Q: The target is a response regulatory domain-containing protein from Aquimarina, possibly just one domain of it, and the design is a 66-residue minibinder.

Target sequence: MKNPLKHILLVDDSPATNFFNETVIKKCDLTQNISVALNGAEALTFFDETKSTLSTPEIIFLDINMPIMNGWEFLDNYKKLNIKNSIVILMIGSNLQPNDKEKLKNYHFIKGDSQKMLNKEFLYNIVNEHFDL

Starting binder: SPERRRNIAGLEQLLAQYKEEIFEAEERIRAAPGPDSPEYRELRRELAELRREYRWIEDLYEEVAQ

A model of the two together, with the target as the first chain:
């Protein structure tokens, strides 16, 4: 099925990283819309119906290490919203500290992690695993 | 276009950052205990990941820059 998802959100403070990942996602034909947020506060606006006209993001690719509202702060605020049918994938690479691994258990909606640069195989696997297509 | 040039410059910056990280990982491997240590194996895994990502960024850079 072409574009089985409605909306994917990329949350990373690096425009170049976002450009790379957006381009890879577009080549996979997985989603109708891709949004980019450069920090956690910007990301949260996509879950506020008064600020966004797009459907709720179904996958959030989240860089945990961002300035302003970092990924941990985003996760705490996102958790309060109790969003259904959406998943978060952490973009952490090899840098996750042991203490941070323990913190992840507090966020039931986190369904995986990835290196900061996405690839087609990973994207297809995540979509097939978590979405009934 | 200005957006295209900005994207090319961004990818070039990413490639330079990855080259530095790869160099640092290679140096840490040289300084690590022997090849049977967990530290050495983890550094090798990290280096392989960095090299794979570098190739993906390089491929996109070449596509955009042509």
């Amino acid at each position: 099925m072409k574009n089985p998802l409605k909306h994917i959100l990329l949350v990373d403070d690096s425009p170049a990283t976002n450009f790379f990942n957006e381009t890879v996602i577009k080549k996979c034909d997985l989603t109708q819309n891709i949004s980019v947020a450069l920090n956690g506060a910007e990301a949260l606006t996509f879950f506020d119906e008064t600020k966004s006209t797009l459907s709720t993001p179904e996958i959030i690719f989240l860089d945990i290490n961002m300035p302003i509202m970092n990924g941990w702060e985003f996760l705490d605020n996102y958790k309060k919203l109790n969003i259904k049918n959406s998943i978060v994938i952490l973009m952490i690479g090899s840098n996750l500290q042991p203490n941070d691994k323990e913190k992840l258990k507090n966020y039931h909606f986190i369904k995986g992690d990835s290196q900061k640069m996405l690839n087609k195989e990973f994207l297809y696997n995540i979509v097939n695993e978590h979405f009934d297509l | 276009s200005p957006e295209r040039r900005r994207n090319i410059a961004g990818l070039e910056q990413l490639l330079a950052q990855y080259k530095e990280e790869i160099f640092e990982a290679e140096e840490r491997i040289r300084a690590a205990p022997g090849p049977d240590s967990p530290e050495y194996r983890e550094l090798r895994r990290e280096l392989a990941e960095l090299r794979r990502e570098y190739r993906w960024i390089e491929d996109l850079y070449e596509e955009v820059a042509q």

Where do they meet?

A: The structures and binding outcomes discussed here come from computational prediction, not measurement. The target offers a largely hydrophobic patch around Ala16, Phe19, Phe20, Thr23 and Met117, along with the polar Lys27, Gln115 and Asn119. Two binder helices lie against it. Each round alters the baseline, meaning the best design so far.

Q: We begin with K19R in helix 1, where the binder's Lys19 has no stable target contact. What happens?

A: Predicted affinity is essentially unchanged, so lysine stays. Arginine keeps the positive charge and likewise finds no lasting partner.

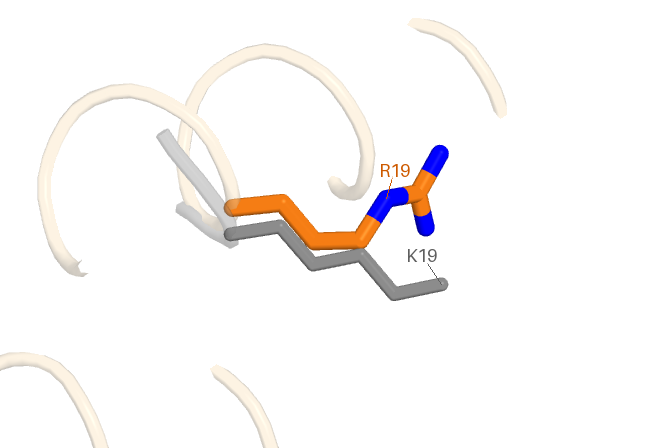
K19R has no target residue near enough to draw; close-ups show old side chains in gray, new ones in orange and target residues in blue. These views use one predicted model apiece and draw its polar contacts as dashes; the text counts only contacts that most of the models share.

Q: What about V64I in helix 2? Val64 rests against target Phe19.

A: This is a better predicted binder and becomes the baseline. Isoleucine meets the same ring, and its extra carbon probably fills the space more snugly.

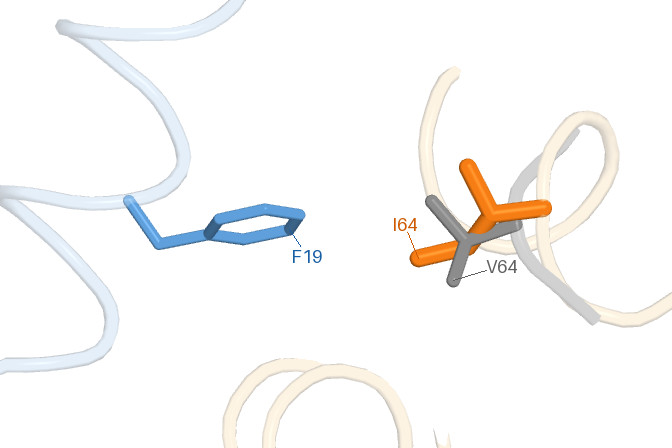
V64I beside target Phe19.

Q: And E53Y? Glu53, in helix 2, touches target Gln115 and Met117 and hydrogen-bonds to the backbone of Lys116 and Met117.

A: Computed binding goes down sharply, so Glu53 stays. Tyrosine keeps the packing but loses the hydrogen bonds, suggesting that the carboxylate anchors this target loop.

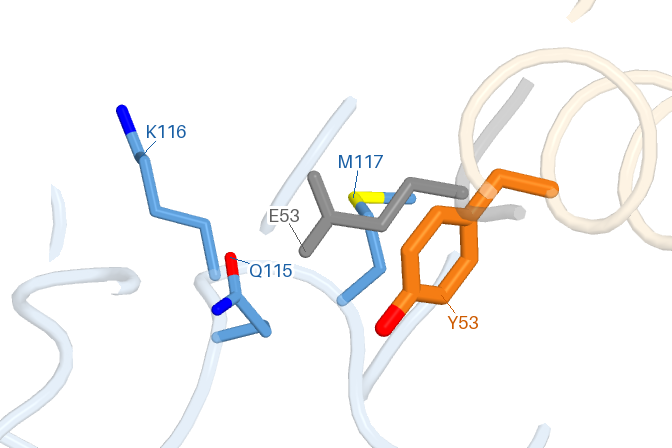
E53Y with target Gln115, Lys116 and Met117.

Q: L60F replaces a helix 2 leucine lying against target Phe20 and Thr23. How does it fare?

A: Predicted affinity is lower, and leucine is retained. Phenylalanine keeps both partners and adds target Phe19, but the binder's Trp56 loses target Asn119. The bulkier ring may shift how the helix sits.

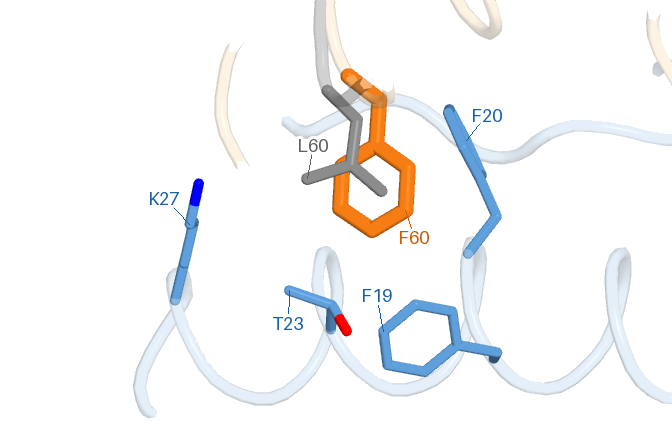
L60F among target Phe19, Phe20, Thr23 and Lys27.

Q: What of L11S/I64F? Leu11 in helix 1 and Ile64 both contact target Phe19.

A: The pair is expected to reduce affinity greatly and is dropped. No reliable binding arrangement emerges. Serine may remove needed hydrophobic surface, or phenylalanine may crowd the site.

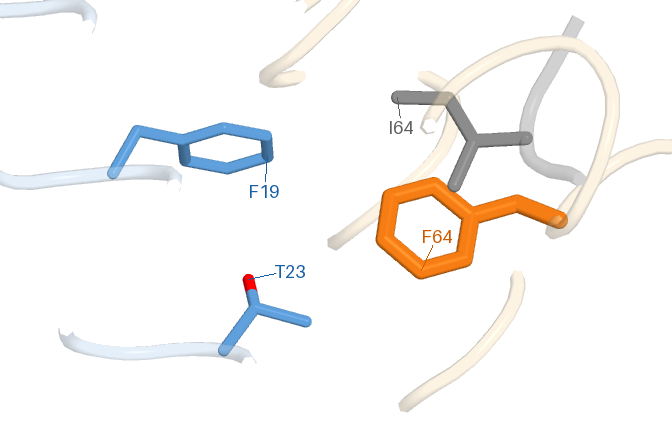
The I64F substitution with target Phe19 and Thr23.

Q: Q13E/Y18F alters helix 1. Gln13 has no steady partner, while Tyr18 leans on target Met117. The result?

A: Computed binding goes up, and both substitutions join the baseline. Glu13 makes no stable contact, and Phe18 still meets Met117. Losing the hydroxyl might suit that nonpolar neighbor, but neither change can be credited alone.

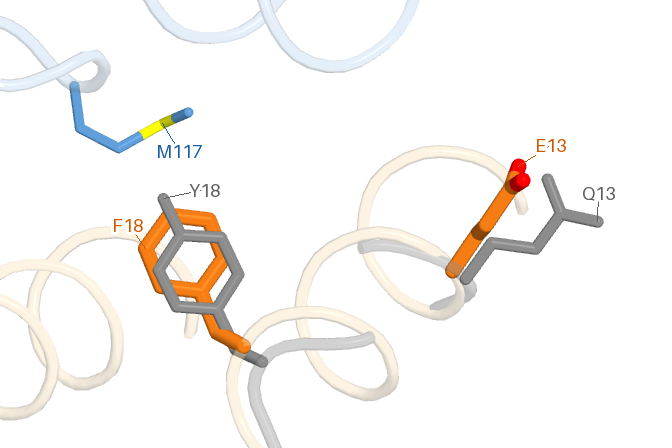
Q13E/Y18F with target Met117.

Q: How about E42S/E63Y in helix 2? Glu42 hydrogen-bonds to target Asn95, and Glu63 forms a salt bridge with target Lys27.

A: It is a poorer predicted binder, so both glutamates stay. Neither replacement engages the target consistently, and either lost polar interaction could be responsible.

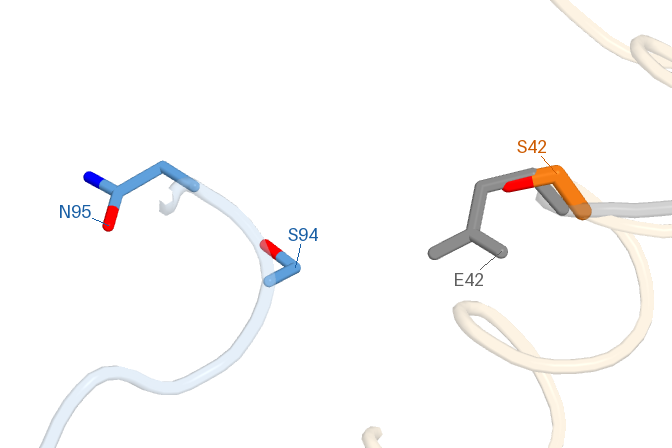
The E42S substitution with target Ser94 and Asn95.

Q: And E46D/I64E? Glu46, in helix 2, touches target Ser94, and Ile64 sits against target Phe19.

A: Predicted affinity is far lower, and the baseline stands. Asp46 loses its contact, while Glu64 pairs with target Lys27. Binder residues Leu14, Trp56 and Leu60 gain contacts, but Glu53 loses its backbone hydrogen bonds and its contact with target Gln115. The binder seems to shift, giving up more than the new salt bridge repays.

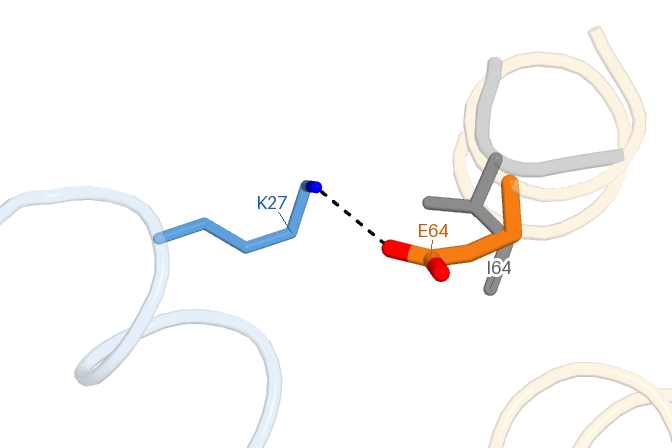
I64E with target Lys27, the old binder superimposed on the new pose.

Q: E42R reverses the charge of the glutamate bonded to target Asn95. What follows?

A: Computed binding holds about level, so Glu42 remains. Arginine only grazes target Ser94. The Asn95 bond therefore looks dispensable, hinting that Glu63 matters more in the E42S/E63Y round.

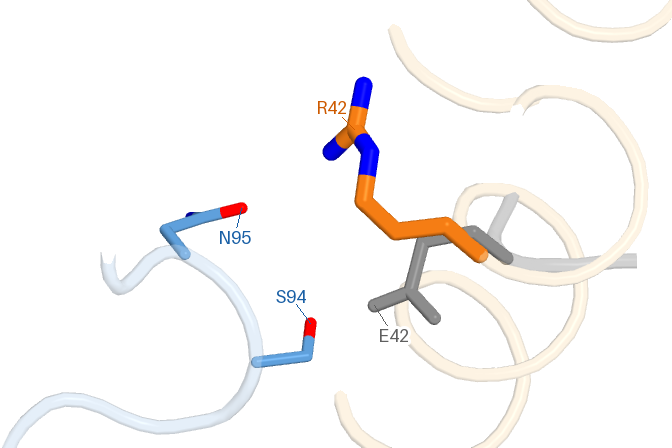
E42R near target Ser94 and Asn95.

Q: What does N7D/L60K do? Asn7, in helix 1, contacts target Phe19, and Leu60 covers target Phe20 and Thr23.

A: It gives a much poorer predicted binder and is set aside. The binder cannot be placed with confidence. Burying charge against aromatic rings is probably costly, though either substitution could be the cause.

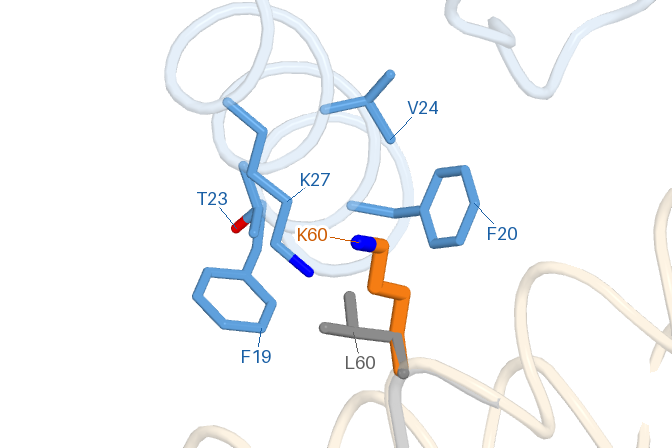
L60K, superimposed on the earlier pose, with target Phe19, Phe20, Thr23, Val24 and Lys27.

Q: And L14E? The binder's Leu14, in helix 1, nestles against target Ala16.

A: This is expected to reduce affinity severely, so leucine stays. No dependable pose is found, plausibly because a carboxylate would have to shed water to occupy a nonpolar spot.

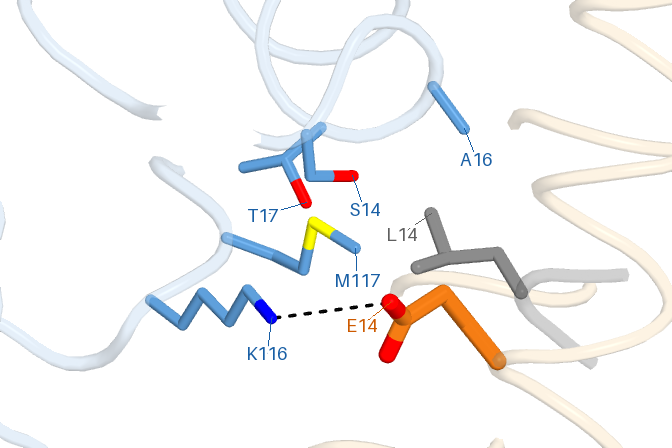
L14E among target Ser14, Ala16, Thr17, Lys116 and Met117.

Q: Consider L11I/L60V. Leu11 meets target Phe19, and Leu60 meets target Phe20 and Thr23.

A: Computed binding goes down steeply, and both leucines are kept. Ile11 adds Phe20, while Val60 loses Thr23. The binder's Trp56 gains partners, but its Phe18 and Glu49 lose packing and Glu53 loses its bond to target Lys116. Side chains that branch nearer the backbone may reseat the helices, although the two effects cannot be separated.

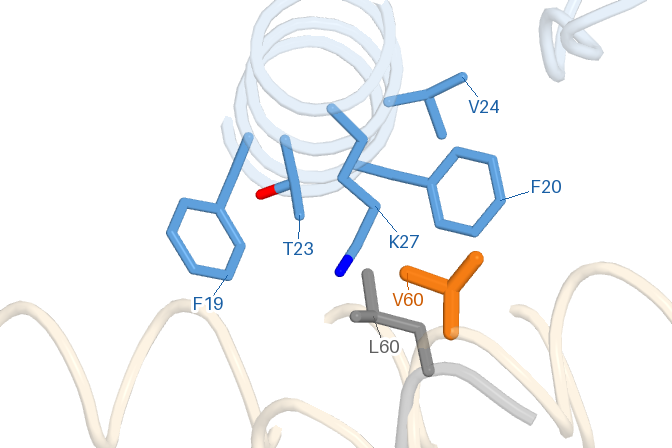
The L60V substitution with target Phe19, Phe20, Thr23, Val24 and Lys27.

Q: What about L60K/I64V, replacing the leucine on target Phe20 and Thr23 and the isoleucine on target Phe19?

A: Predicted affinity is much lower, and neither is adopted. The binder's placement becomes uncertain. Since the starting design docks with Val64, suspicion falls on a charged Lys60 in the hydrophobic patch, though this round does not isolate it.

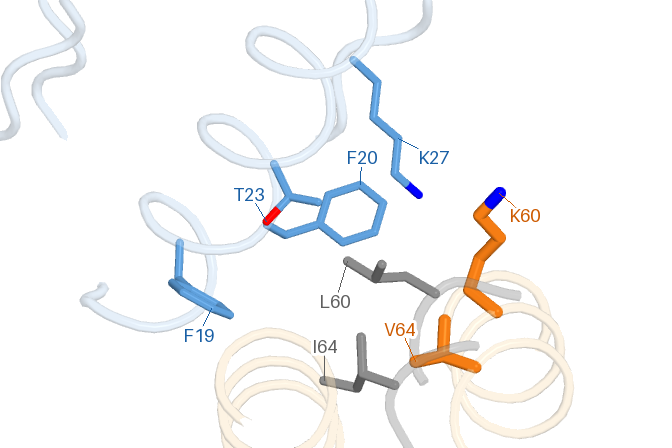
L60K/I64V with target Phe19, Phe20, Thr23 and Lys27.

Q: G10W replaces a helix 1 glycine that just brushes target Ala16. How does that go?

A: It is expected to enhance affinity and enters the baseline. Trp10 spreads over target Pro15, Ala16 and Phe19, and the binder's Leu14 now reaches target Thr17. The indole likely covers hydrophobic surface that glycine leaves open, and replacing glycine may also steady the helix.

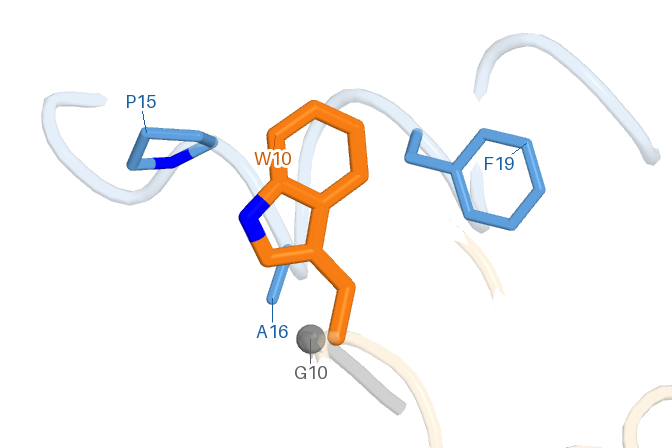
G10W with target Pro15, Ala16 and Phe19.

Q: And N7V, at the asparagine touching target Phe19?

A: The variant is a far poorer predicted binder, so Asn7 stays. It has no convincing pose, and the contacts do not explain why. Valine's branched shape may fit badly here despite its hydrophobicity.

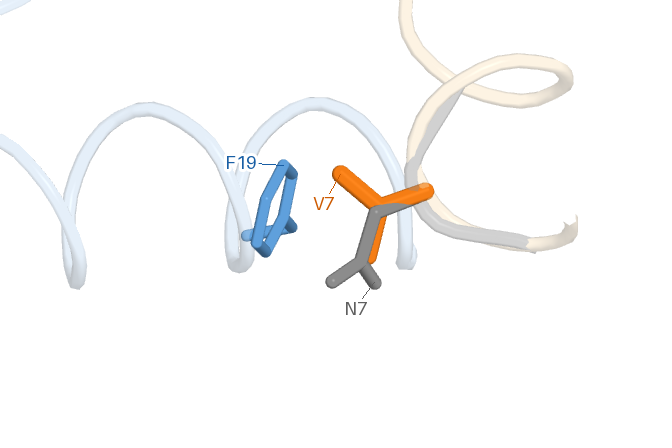
N7V, superimposed on the earlier pose, beside target Phe19.

Q: How does I57V/E63R fare? Ile57, in helix 2, contacts target Phe20 and Met117, and Glu63 pairs with target Lys27.

A: Computed binding goes down a long way, and the pair is discarded. Val57 keeps both partners, while Arg63 puts a positive charge near Lys27. Repulsion is a plausible cause, but looser packing by valine may contribute.

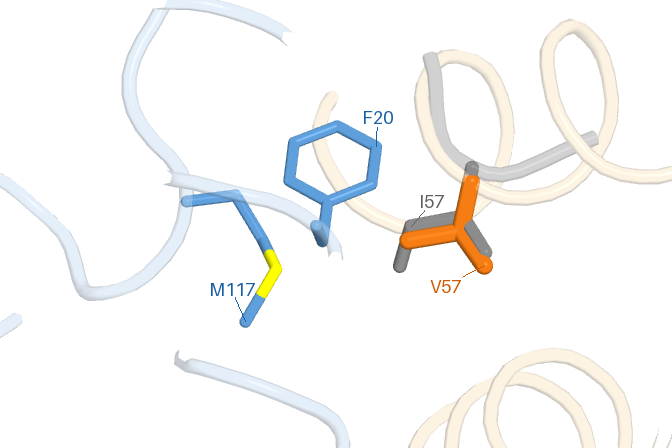
The I57V substitution with target Phe20 and Met117.

Q: What of I64L, changing the isoleucine against target Phe19?

A: Predicted affinity is about the same, so Ile64 stays. Leucine reaches the same ring, suggesting that either aliphatic side chain of this size serves.

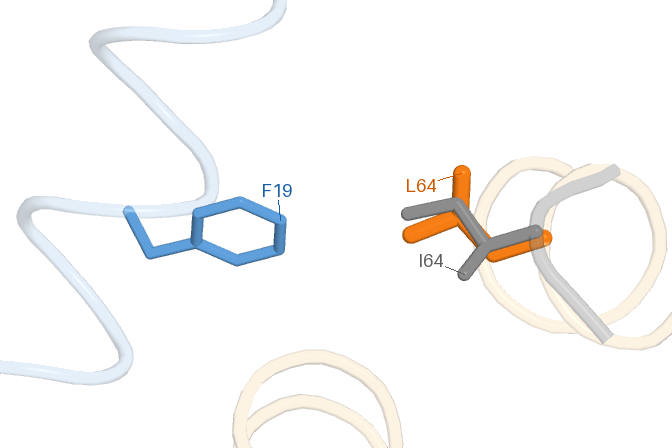
I64L beside target Phe19.

Q: And E21W/I64V? Glu21, in helix 1, has no regular partner, while Ile64 touches target Phe19.

A: It is a comparable predicted binder, leaving the baseline in place. Trp21 reaches target Lys116, but Val64 has no stable contact and the binder's Leu14 loses target Thr17. Gains and losses may cancel.

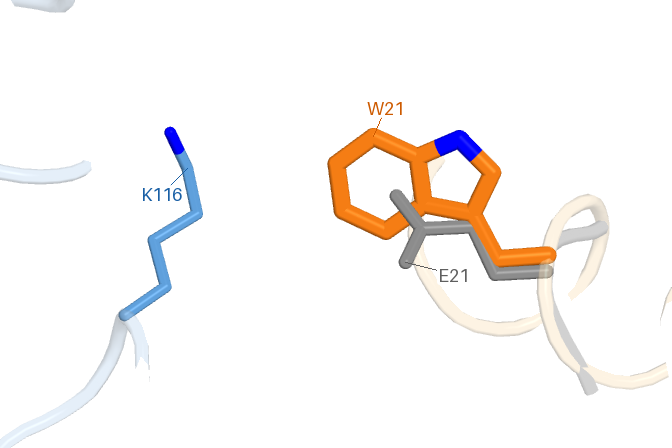
The E21W substitution with target Lys116.

Q: W10Y swaps the ring lying over target Pro15, Ala16 and Phe19. What happens?

A: Computed binding hardly moves, and Trp10 is retained. Tyrosine covers the same residues, though the binder's Leu14 loses target Thr17. Either large aromatic seems adequate.

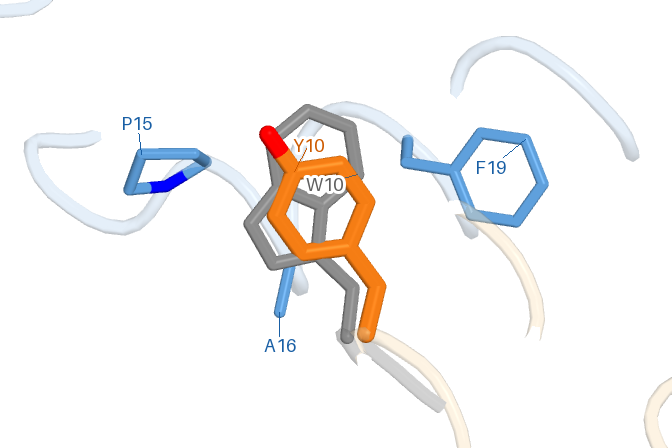
W10Y with target Pro15, Ala16 and Phe19.

Q: Which design is best overall?

A: The one carrying G10W/Q13E/Y18F/V64I. Its predicted affinity is far higher than the starting design's, and its interface is modelled with confidence.

Final binder: SPERRRNIAWLEELLAQFKEEIFEAEERIRAAPGPDSPEYRELRRELAELRREYRWIEDLYEEIAQ

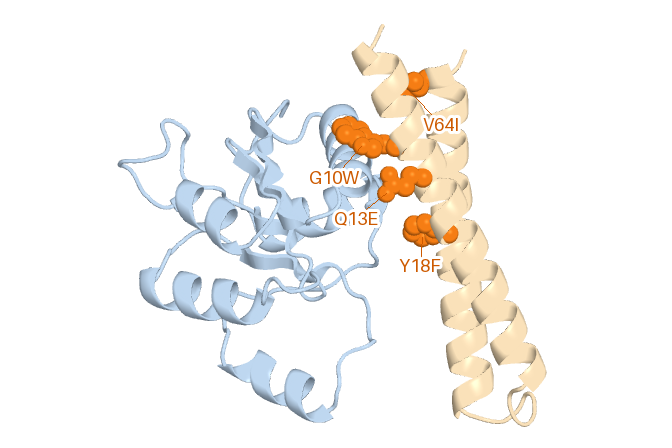
The final complex, with the target pale blue, the binder pale orange and side chains that differ from the start as orange spheres.

Q: So what does this target want from a binder?

A: The predictions favor closely fitted hydrophobic cover of the target's Ala16, Phe19, Phe20 and Met117. On the binder, that means a large aromatic at position 10, leucines at 14 and 60, and isoleucine or leucine at 64. Leu11, Phe18, Trp56 and Ile57 complete that surface, although their individual contributions are not isolated. Among the binder's polar residues, the predictions favor Asn7 beside target Phe19, Glu53 bonded to the backbone of target Lys116 and Met117, and probably Glu63 opposite target Lys27.

They argue against a negative charge at binder position 14 and, less directly, charges at 60 or 64 and a positive one at 63. Hydrophobicity alone appears insufficient: valine at 7, tyrosine at 53 and phenylalanine at 60 all lower predicted affinity. Added bulk fares best where it covers open target surface and leaves the existing contacts intact.